Antibody Fv variants against a putative nucleotidyltransferase from Halanaerobium

The starting design was an antibody Fv whose heavy chain (HC) lay mainly against a helix of the target, a putative nucleotidyltransferase from Halanaerobium, while its light chain (LC) covered nearby strands and loops. All structures and binding effects described here were computed, not measured.

Target sequence: MSKKYPLLFKDSKKEEKEKRRQEALTKAKEAAKVLKEKYKAEKVVLFGSVLDQDRFYLRSDVDLAVFGLKDELFYKAYAEVMNILSGFEVDLLDYKECRESFKKEIKERGVEL

Starting design: VH: QVQLQESGPGLVKPSETLSLTCTVSGFSIKGFLWHWVRQAPGKGLEWLGVIFDSGITSYNTPFTSRLTISVDTSKNQFSLKLSSVTAADTAVYYCARLLQRSFGHWGQGTLVTVSS VL: EIVLTQSPDFQSVTPKEKVTITCRASQSIRFRLHWYQQKPDQSPKLLIKHADVLESGIPSRFSGSGSGTDFTLTINSLEAEDAATYYCQQGKEIPATFGQGTKLEIK

Co-folded model of the target and the binder:
């Protein structure tokens, strides 16, 4: 039995997921710039499924860790990050407050933006 | 030390408006999310609503027509008004600060009784 | 709205026993589950944030675990002062919601 439609039977979910992941990466860089420049964060690290094209689904969160963000600025900064990443679910994590497994993932597998 | 303290009348007549103020001391109200939570006698915790220091609010669905939360940053206070109260609104009312999605600071609570 | 269901509603326990309380969410909340202790006539006190992060000043006999929809609070070697009502709270979205509570008594 020959394959009739190999090129016509593209995984449109895979292509759509990758386009969305690339949009998330671009917007995450924009958000990191605002966090560092406007809110004076020490650094911003992208982590989680957004880094892996096989694990980033259409409804996946965009996970950002922020270092050195003053507590009184956190929610204002988060609201601005959510606006920049409009269309995505965003988890902005204060590194000093996050669970230990996330601290390990951020240190070992995260990408500083 | 951050402290939250509720104040207001402990007795309110049915159909009238319940009014409470939370005074924040030892810390600025700006930059945080401020919440009201209540607990009827012998019952669990019920979230009422939140206010941002900007004045933007969000209310629990059953309360959207009766609840007003306001903030006065110059006095470091936020307030609750619940109109048209009934006996079902008898509860201990707490103010609380949300930080990192959890409630780490709570007022001591004030009992409000709705009775003739 | 995310519904949190705790189990059990009530438990009578002997000092020094291990106590386990569960909280189940109606949809995934990842790790955004927090635990509170409330003693009679007191305000709630945060014990555990983000499923498993012990709040500063809380005794190490308290621990939390879980992710997604199923979460557990554990008290290892219960003490008499741990008699209280325990609540879980989801922090994924506003409105915040609480579980119905679990009352622990010492006997």
């Amino acid at each position: 039995m020959s394959k009739k439609y190999p090129l016509l039977f593209k995984d449109s979910k895979k292509e759509e997921k990758e386009k969305r992941r690339q949009e998330a990466l671009t917007k995450a860089k924009e958000a990191a710039k605002v966090l560092k420049e406007k809110y004076k964060a020490e650094k911003v690290v992208l982590f989680g499924s957004v880094l892996d094209q096989d694990r980033f689904y259409l409804r996946s969160d965009v996970d950002l860790a922020v270092f050195g963000l003053k507590d009184e600025l956190f929610y204002k900064a988060y609201a601005e990050v959510m606006n920049i990443l409009s269309g995505f679910e965003v988890d902005l994590l204060d590194y000093k407050e996050c669970r230990e497994s996330f601290k390990k993932e951020i240190k070992e597998r995260g990408v500083e933006l | 030390q951050v402290q939250l303290q509720e104040s207001g009348p402990g007795l309110v007549k049915p159909s009238e408006t319940l009014s409470l103020t939370c005074t924040v001391s030892g810390f600025s109200i700006k930059g945080f999310l401020w919440h009201w939570v209540r607990q009827a006698p012998g019952k669990g915790l019920e979230w009422l609503g939140v206010i941002f220091d900007s004045g933007i609010t969000s209310y629990n669905t059953p309360f959207t027509s009766r609840l007003t939360i306001s903030v006065d940053t110059s006095k470091n206070q936020f307030s609750l008004k619940l109109s048209s109260v009934t006996a079902a609104d008898t509860a201990v009312y707490y103010c609380a600060r949300l930080l990192q999605r959890s409630f780490g600071h709570w007022g001591q609570g004030t009992l409000v009784t709705v009775s003739s | 709205e995310i519904v949190l269901t705790q189990s059990p509603d009530f438990q009578s326990v002997t000092p020094k026993e291990k106590v386990t309380i569960t909280c189940r969410a109606s949809q995934s909340i990842r790790f955004r589950l927090h635990w509170y202790q409330q003693k009679p006539d007191q305000s709630p006190k945060l014990l555990i944030k983000h499923a498993d992060v012990l709040e500063s000043g809380i005794p190490s006999r308290f621990s939390g675990s879980g992710s997604g929809t199923d979460f557990t609070l554990t008290i290892n070697s219960l003490e008499a002062e741990d008699a209280a009502t325990y609540y879980c709270q989801q922090g994924k979205e506003i409105p915040a919601t609480f579980g119905q509570g679990t009352k622990l008594e010492i006997k």

Residues were numbered sequentially along each chain. On the target helix, HC Phe32 rested against Asp71 and Glu72, while HC Leu33 and Leu98 met Tyr75. HC Gln100 and Arg101 made backbone hydrogen bonds to that tyrosine, and Arg101 also engaged target Tyr78. LC Arg30 formed salt bridges with target Asp61, Asp63 and Asp91, the last shared with LC Arg32. LC Lys49 paired with target Glu97, and LC Phe31, Asp52 and Val53 surrounded target Arg99. Each mutant was compared with its parent, the best design up to that point.

When glutamate was introduced in place of HC Leu99, predicted binding declined. This CDR-H3 leucine had only grazed target Asp71 and Tyr75. Repulsion from Asp71 was possible, but the mutant could not be placed reliably on the target, so the cause remained open.

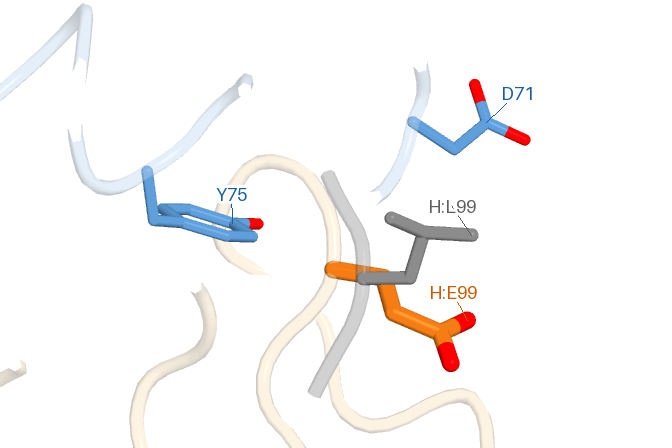
Glutamate (orange) in place of HC Leu99 (gray), with target Asp71 and Tyr75 in blue. In every panel, a dashed line is a polar contact in that particular model; the text follows the consensus of the predictions, so the two can differ.

The computed effect of isoleucine in place of HC Leu99 was a reduction in binding. Again no dependable complex emerged, leaving no contacts to explain why so similar a side chain fared worse. Leucine stayed.

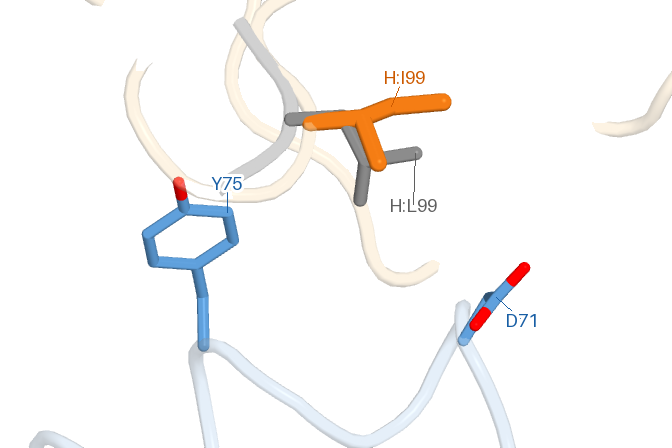
Isoleucine in place of HC Leu99, with target Asp71 and Tyr75.

With glutamate in place of HC Leu98, predicted binding went up. The new CDR-H3 side chain kept the leucine's packing against target Tyr75 and added a hydrogen bond to it, and HC Phe52 also came into contact with that residue. Tyrosine offers both a ring and a hydroxyl, and glutamate probably made use of both. The swap was carried forward.

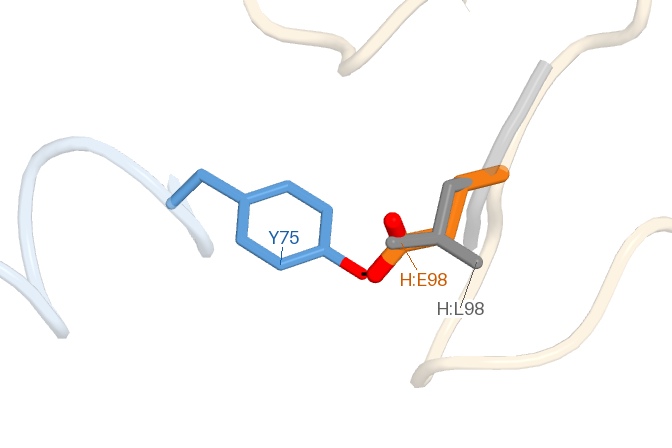
Glutamate in place of HC Leu98, with target Tyr75.

The mutant with histidine in place of LC Arg32 was expected to bind more tightly than its parent. At this CDR-L1 position, a salt bridge to target Asp91 became a hydrogen bond. Because LC Arg30 already paired with that aspartate, a compact polar neighbor may have suited the site better than another long cation. The histidine was kept.

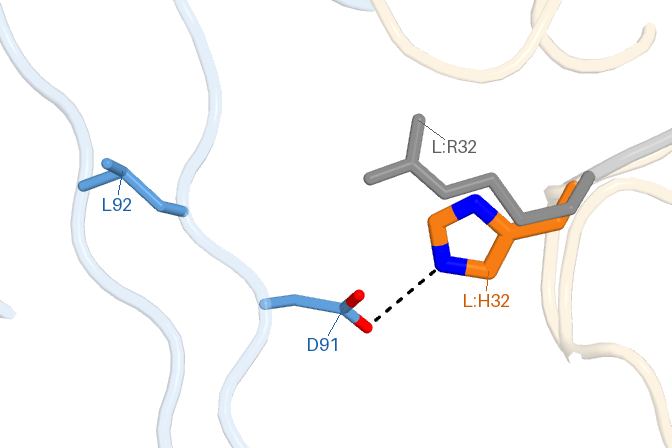
Histidine in place of LC Arg32, with target Asp91 and Leu92.

Given glutamate in place of LC Asp52, the mutant was expected to roughly equal the parent. Either acid in this CDR-L2 position lay against target Arg99 and formed a salt bridge with it, so the extra length apparently added nothing. Aspartate was retained.

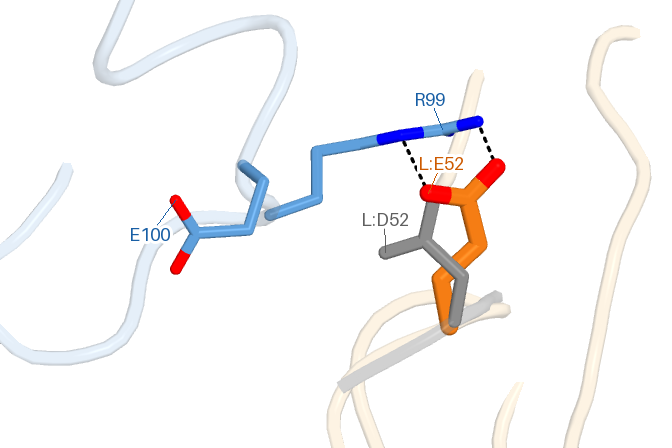
Glutamate in place of LC Asp52, with target Arg99 and Glu100.

The predicted outcome for tyrosine in place of HC Gln100 was a gain in binding. The glutamine, in CDR-H3, had contacted target Phe74 and Glu97 and made a backbone hydrogen bond to Tyr75. Tyrosine preserved these, added packing against target Asp71 and Asp94, and hydrogen-bonded to both acids and to target Lys96. A ring tipped with a hydroxyl seemed well matched to this partly aromatic, partly charged site. This mutant became the parent.

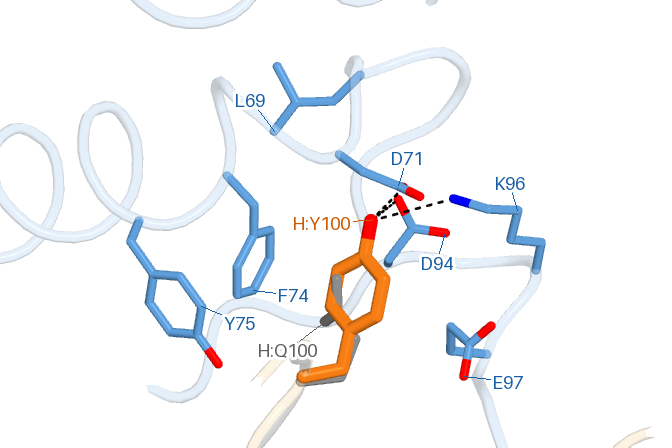
Tyrosine in place of HC Gln100, with target Asp71, Phe74, Tyr75, Asp94, Lys96 and Glu97.

When lysine was introduced in place of HC Leu99, modelled binding declined sharply. The leucine, which in this parent sat against target Asp71, gave way to a salt bridge with that residue. However, HC Tyr100 lost its packing against Asp71, as did LC Asp52 against target Arg99. Those losses may have outweighed the new charge pair, and the parent was unchanged.

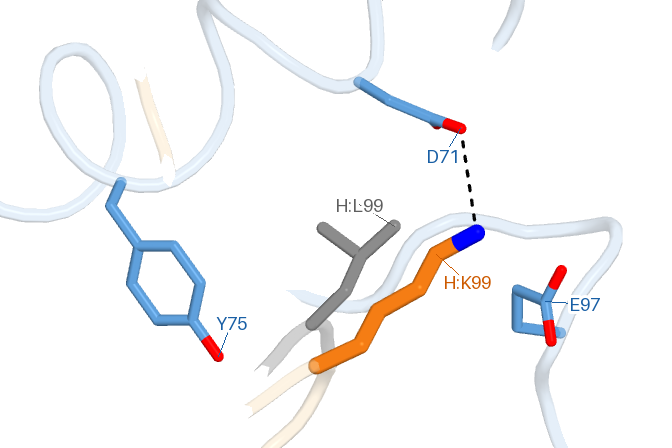
Lysine in place of HC Leu99, with target Asp71, Tyr75 and Glu97.

The computed effect of serine in place of HC Ile56 was about neutral. Neither residue at this CDR-H2 position made lasting contact with the target, which probably explained the indifference. Isoleucine stayed.

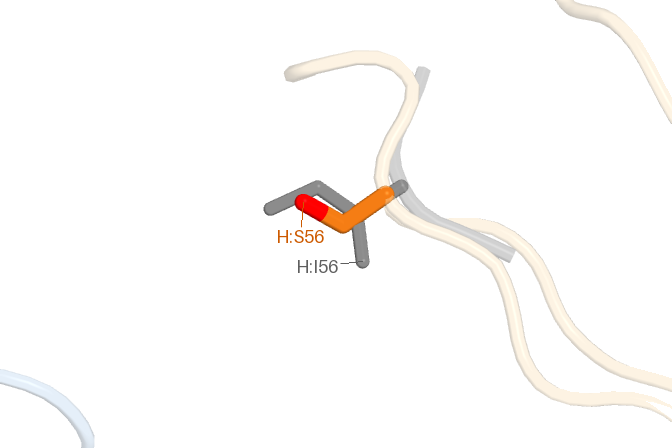
Serine in place of HC Ile56, with no target residue near enough to be drawn.

With tyrosine in place of HC Phe32, predicted binding stayed about level. Both rings, in CDR-H1, lay against target Asp71 and Glu72, and the added hydroxyl found no new partner. The swap was not kept.

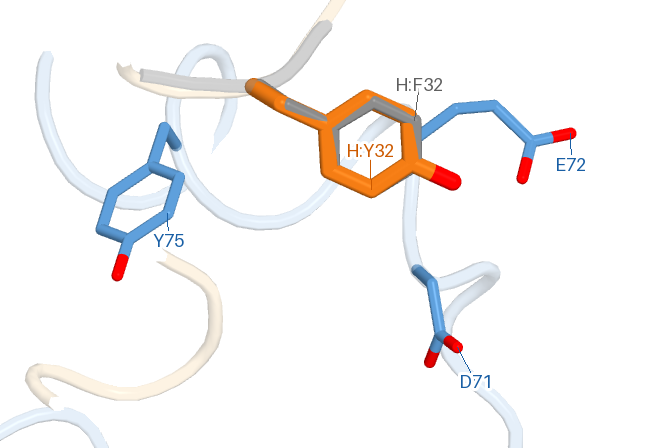
Tyrosine in place of HC Phe32, with target Asp71, Glu72 and Tyr75.

The mutant with lysine in place of HC Leu99 and arginine in place of LC Lys49 was expected to bind more tightly than the parent. The framework arginine kept the salt bridge to target Glu97 and added a hydrogen bond to its backbone, a double role that suits a guanidinium group. HC Lys99 gave up the leucine's contact with target Asp71 and only brushed Tyr75 and Glu97. New packing joined HC Phe32, LC Phe31 and LC His50 to target Tyr75, Asp91 and Arg99, respectively, while HC Glu98 lost its hydrogen bond to Tyr75 and HC Tyr100 let go of Asp71. Since the lysine alone had fared much worse in the same parent, the arginine appeared to make the difference, although it was never tested by itself. Both swaps were carried forward.

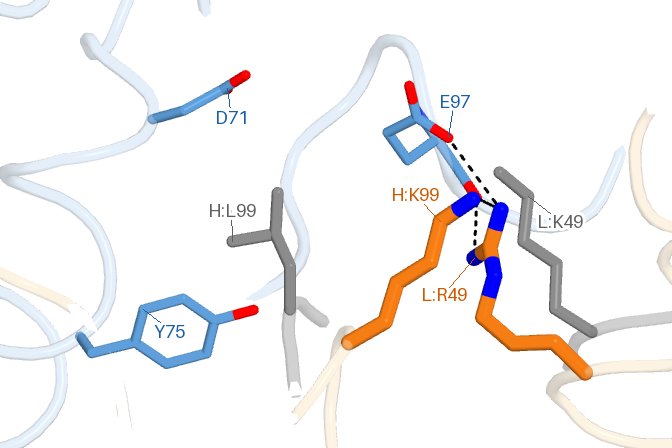
Arginine in place of LC Lys49 and lysine in place of HC Leu99, with target Asp71, Tyr75 and Glu97.

Given valine in place of HC Phe32, the mutant was expected to fall far short of the parent. The ring had spanned target Asp71, Glu72 and Tyr75, whereas valine scarcely reached Tyr75, and HC Phe52 also lost contact with target Lys76. Valine was probably too small to cover this face of the helix, and phenylalanine stayed.

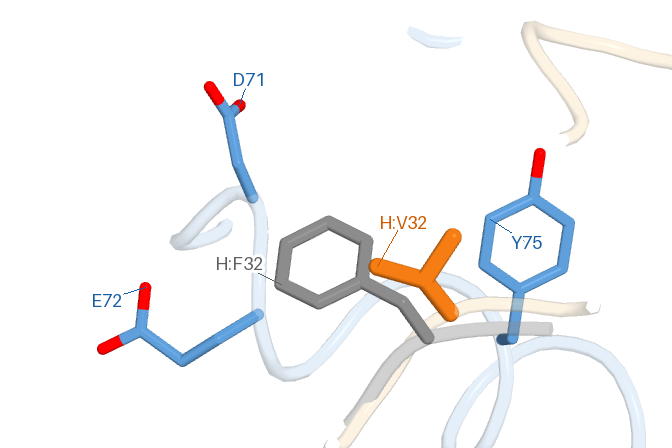
Valine in place of HC Phe32, with target Asp71, Glu72 and Tyr75.

The predicted outcome for valine in place of both HC Lys99 and HC Tyr100 was a large loss. Position 99 remained marginal to the interface. Val100 kept the backbone hydrogen bond to target Tyr75 and contact with Glu97, but lost Phe74 and Asp94. LC Phe31 and His50 lost their packing against target Asp91 and Arg99, although HC Arg101 gained a salt bridge to Asp91. The missing ring was a plausible cause, but the swaps were not separated. Neither was kept.

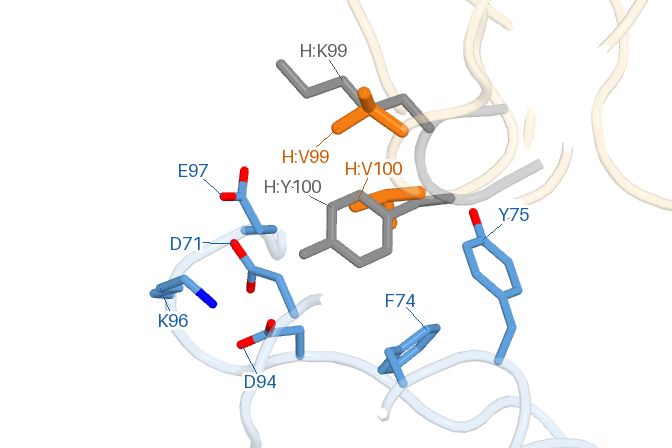
Valines in place of HC Lys99 and Tyr100, with target Asp71, Phe74, Tyr75, Asp94, Lys96 and Glu97.

When isoleucine was introduced in place of HC Leu33 together with tyrosine in place of LC Lys92, predicted binding declined steeply. In CDR-L3, the lysine's salt bridge to target Asp61 was reduced to a glancing contact. In CDR-H1, isoleucine still met target Tyr75, but HC Glu98 no longer packed there, and HC Phe52 lost target Lys76. The missing charge, the altered packing or both could have been responsible, and the parent stood.

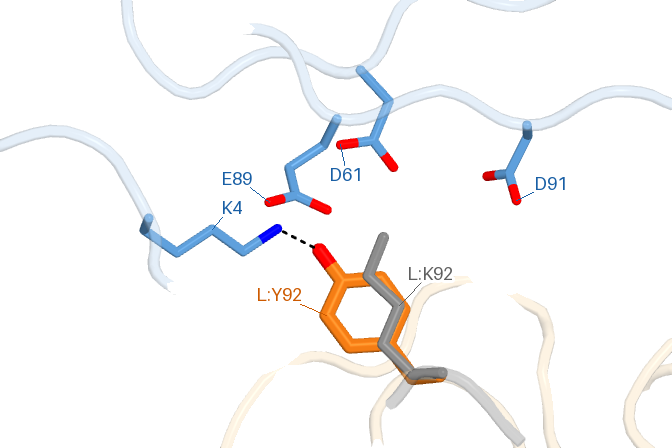
Tyrosine in place of LC Lys92, with target Lys4, Asp61, Glu89 and Asp91.

The computed effect of tryptophan in place of HC Phe52 together with alanine in place of HC Tyr100 was a large reduction in binding. The CDR-H2 phenylalanine had rested against target Tyr75 and Lys76, whereas tryptophan held no stable contact. Alanine retained only the backbone hydrogen bond to Tyr75, and HC Phe32, LC Phe31 and LC His50 also lost packing. New polar links from HC Glu98, Lys99 and Arg101 to target Tyr75, Glu97 and Asp91, respectively, apparently could not compensate. Neither swap could be blamed alone, and both were dropped.

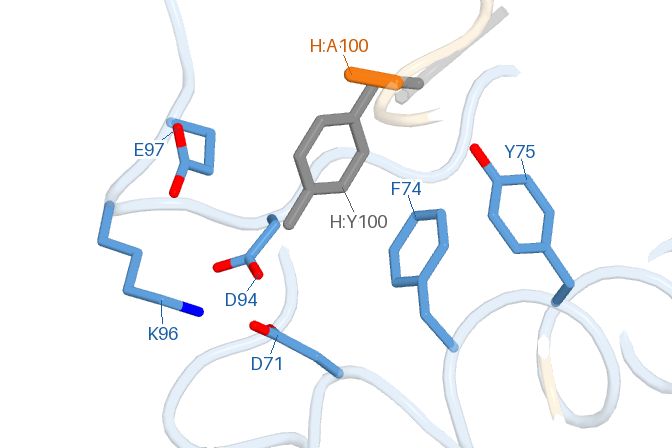
Alanine in place of HC Tyr100, with target Asp71, Phe74, Tyr75, Asp94, Lys96 and Glu97.

With serine in place of HC Phe32, predicted binding went down markedly. The mutant had no reliable placement, so its contacts could not be read. As with valine, the likely cause was removal of the ring that covered target Asp71, Glu72 and Tyr75. The parent was retained.

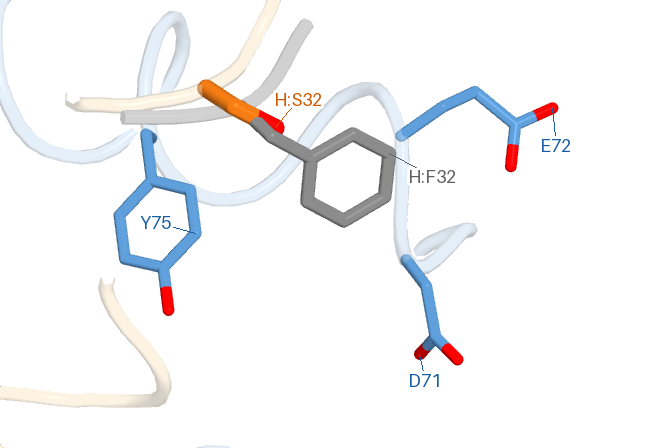
Serine in place of HC Phe32, with target Asp71, Glu72 and Tyr75.

The best design overall differed from the start in carrying HC Glu98, Lys99 and Tyr100 with LC His32 and Arg49. It was predicted to bind far better than the starting design, and its interface was modelled with confidence.

Final design: VH: QVQLQESGPGLVKPSETLSLTCTVSGFSIKGFLWHWVRQAPGKGLEWLGVIFDSGITSYNTPFTSRLTISVDTSKNQFSLKLSSVTAADTAVYYCAREKYRSFGHWGQGTLVTVSS VL: EIVLTQSPDFQSVTPKEKVTITCRASQSIRFHLHWYQQKPDQSPKLLIRHADVLESGIPSRFSGSGSGTDFTLTINSLEAEDAATYYCQQGKEIPATFGQGTKLEIK

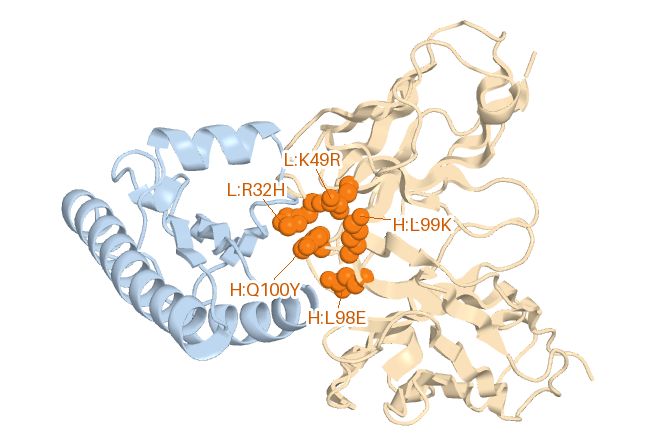
The final complex, with the target in pale blue, the binder in pale orange and the side chains that differ from the start as orange spheres.

On the target helix, the predictions favored broad packing around Tyr75, supplied by HC Phe32, Leu33, Phe52 and Glu98, with HC Arg101 against target Tyr78. They favored an aromatic ring at HC position 32, glutamate over leucine at 98, and tyrosine at 100 to reach target Phe74 and Asp94. On the acidic strands and loops, they favored positive or hydrogen-bonding partners: LC Arg30, His32 and Lys92 at the target's aspartates, and LC Arg49 at Glu97. Target Arg99 was held by LC Phe31, His50, Val53 and either acid at LC position 52. The predictions argued against small residues at HC position 32 and isolated swaps at HC position 99, where lysine was accepted only alongside LC Arg49. Less certainly, because the swaps came in pairs, they also disfavored shrinking HC Tyr100, enlarging HC Phe52, reshaping HC Leu33 or removing the charge of LC Lys92.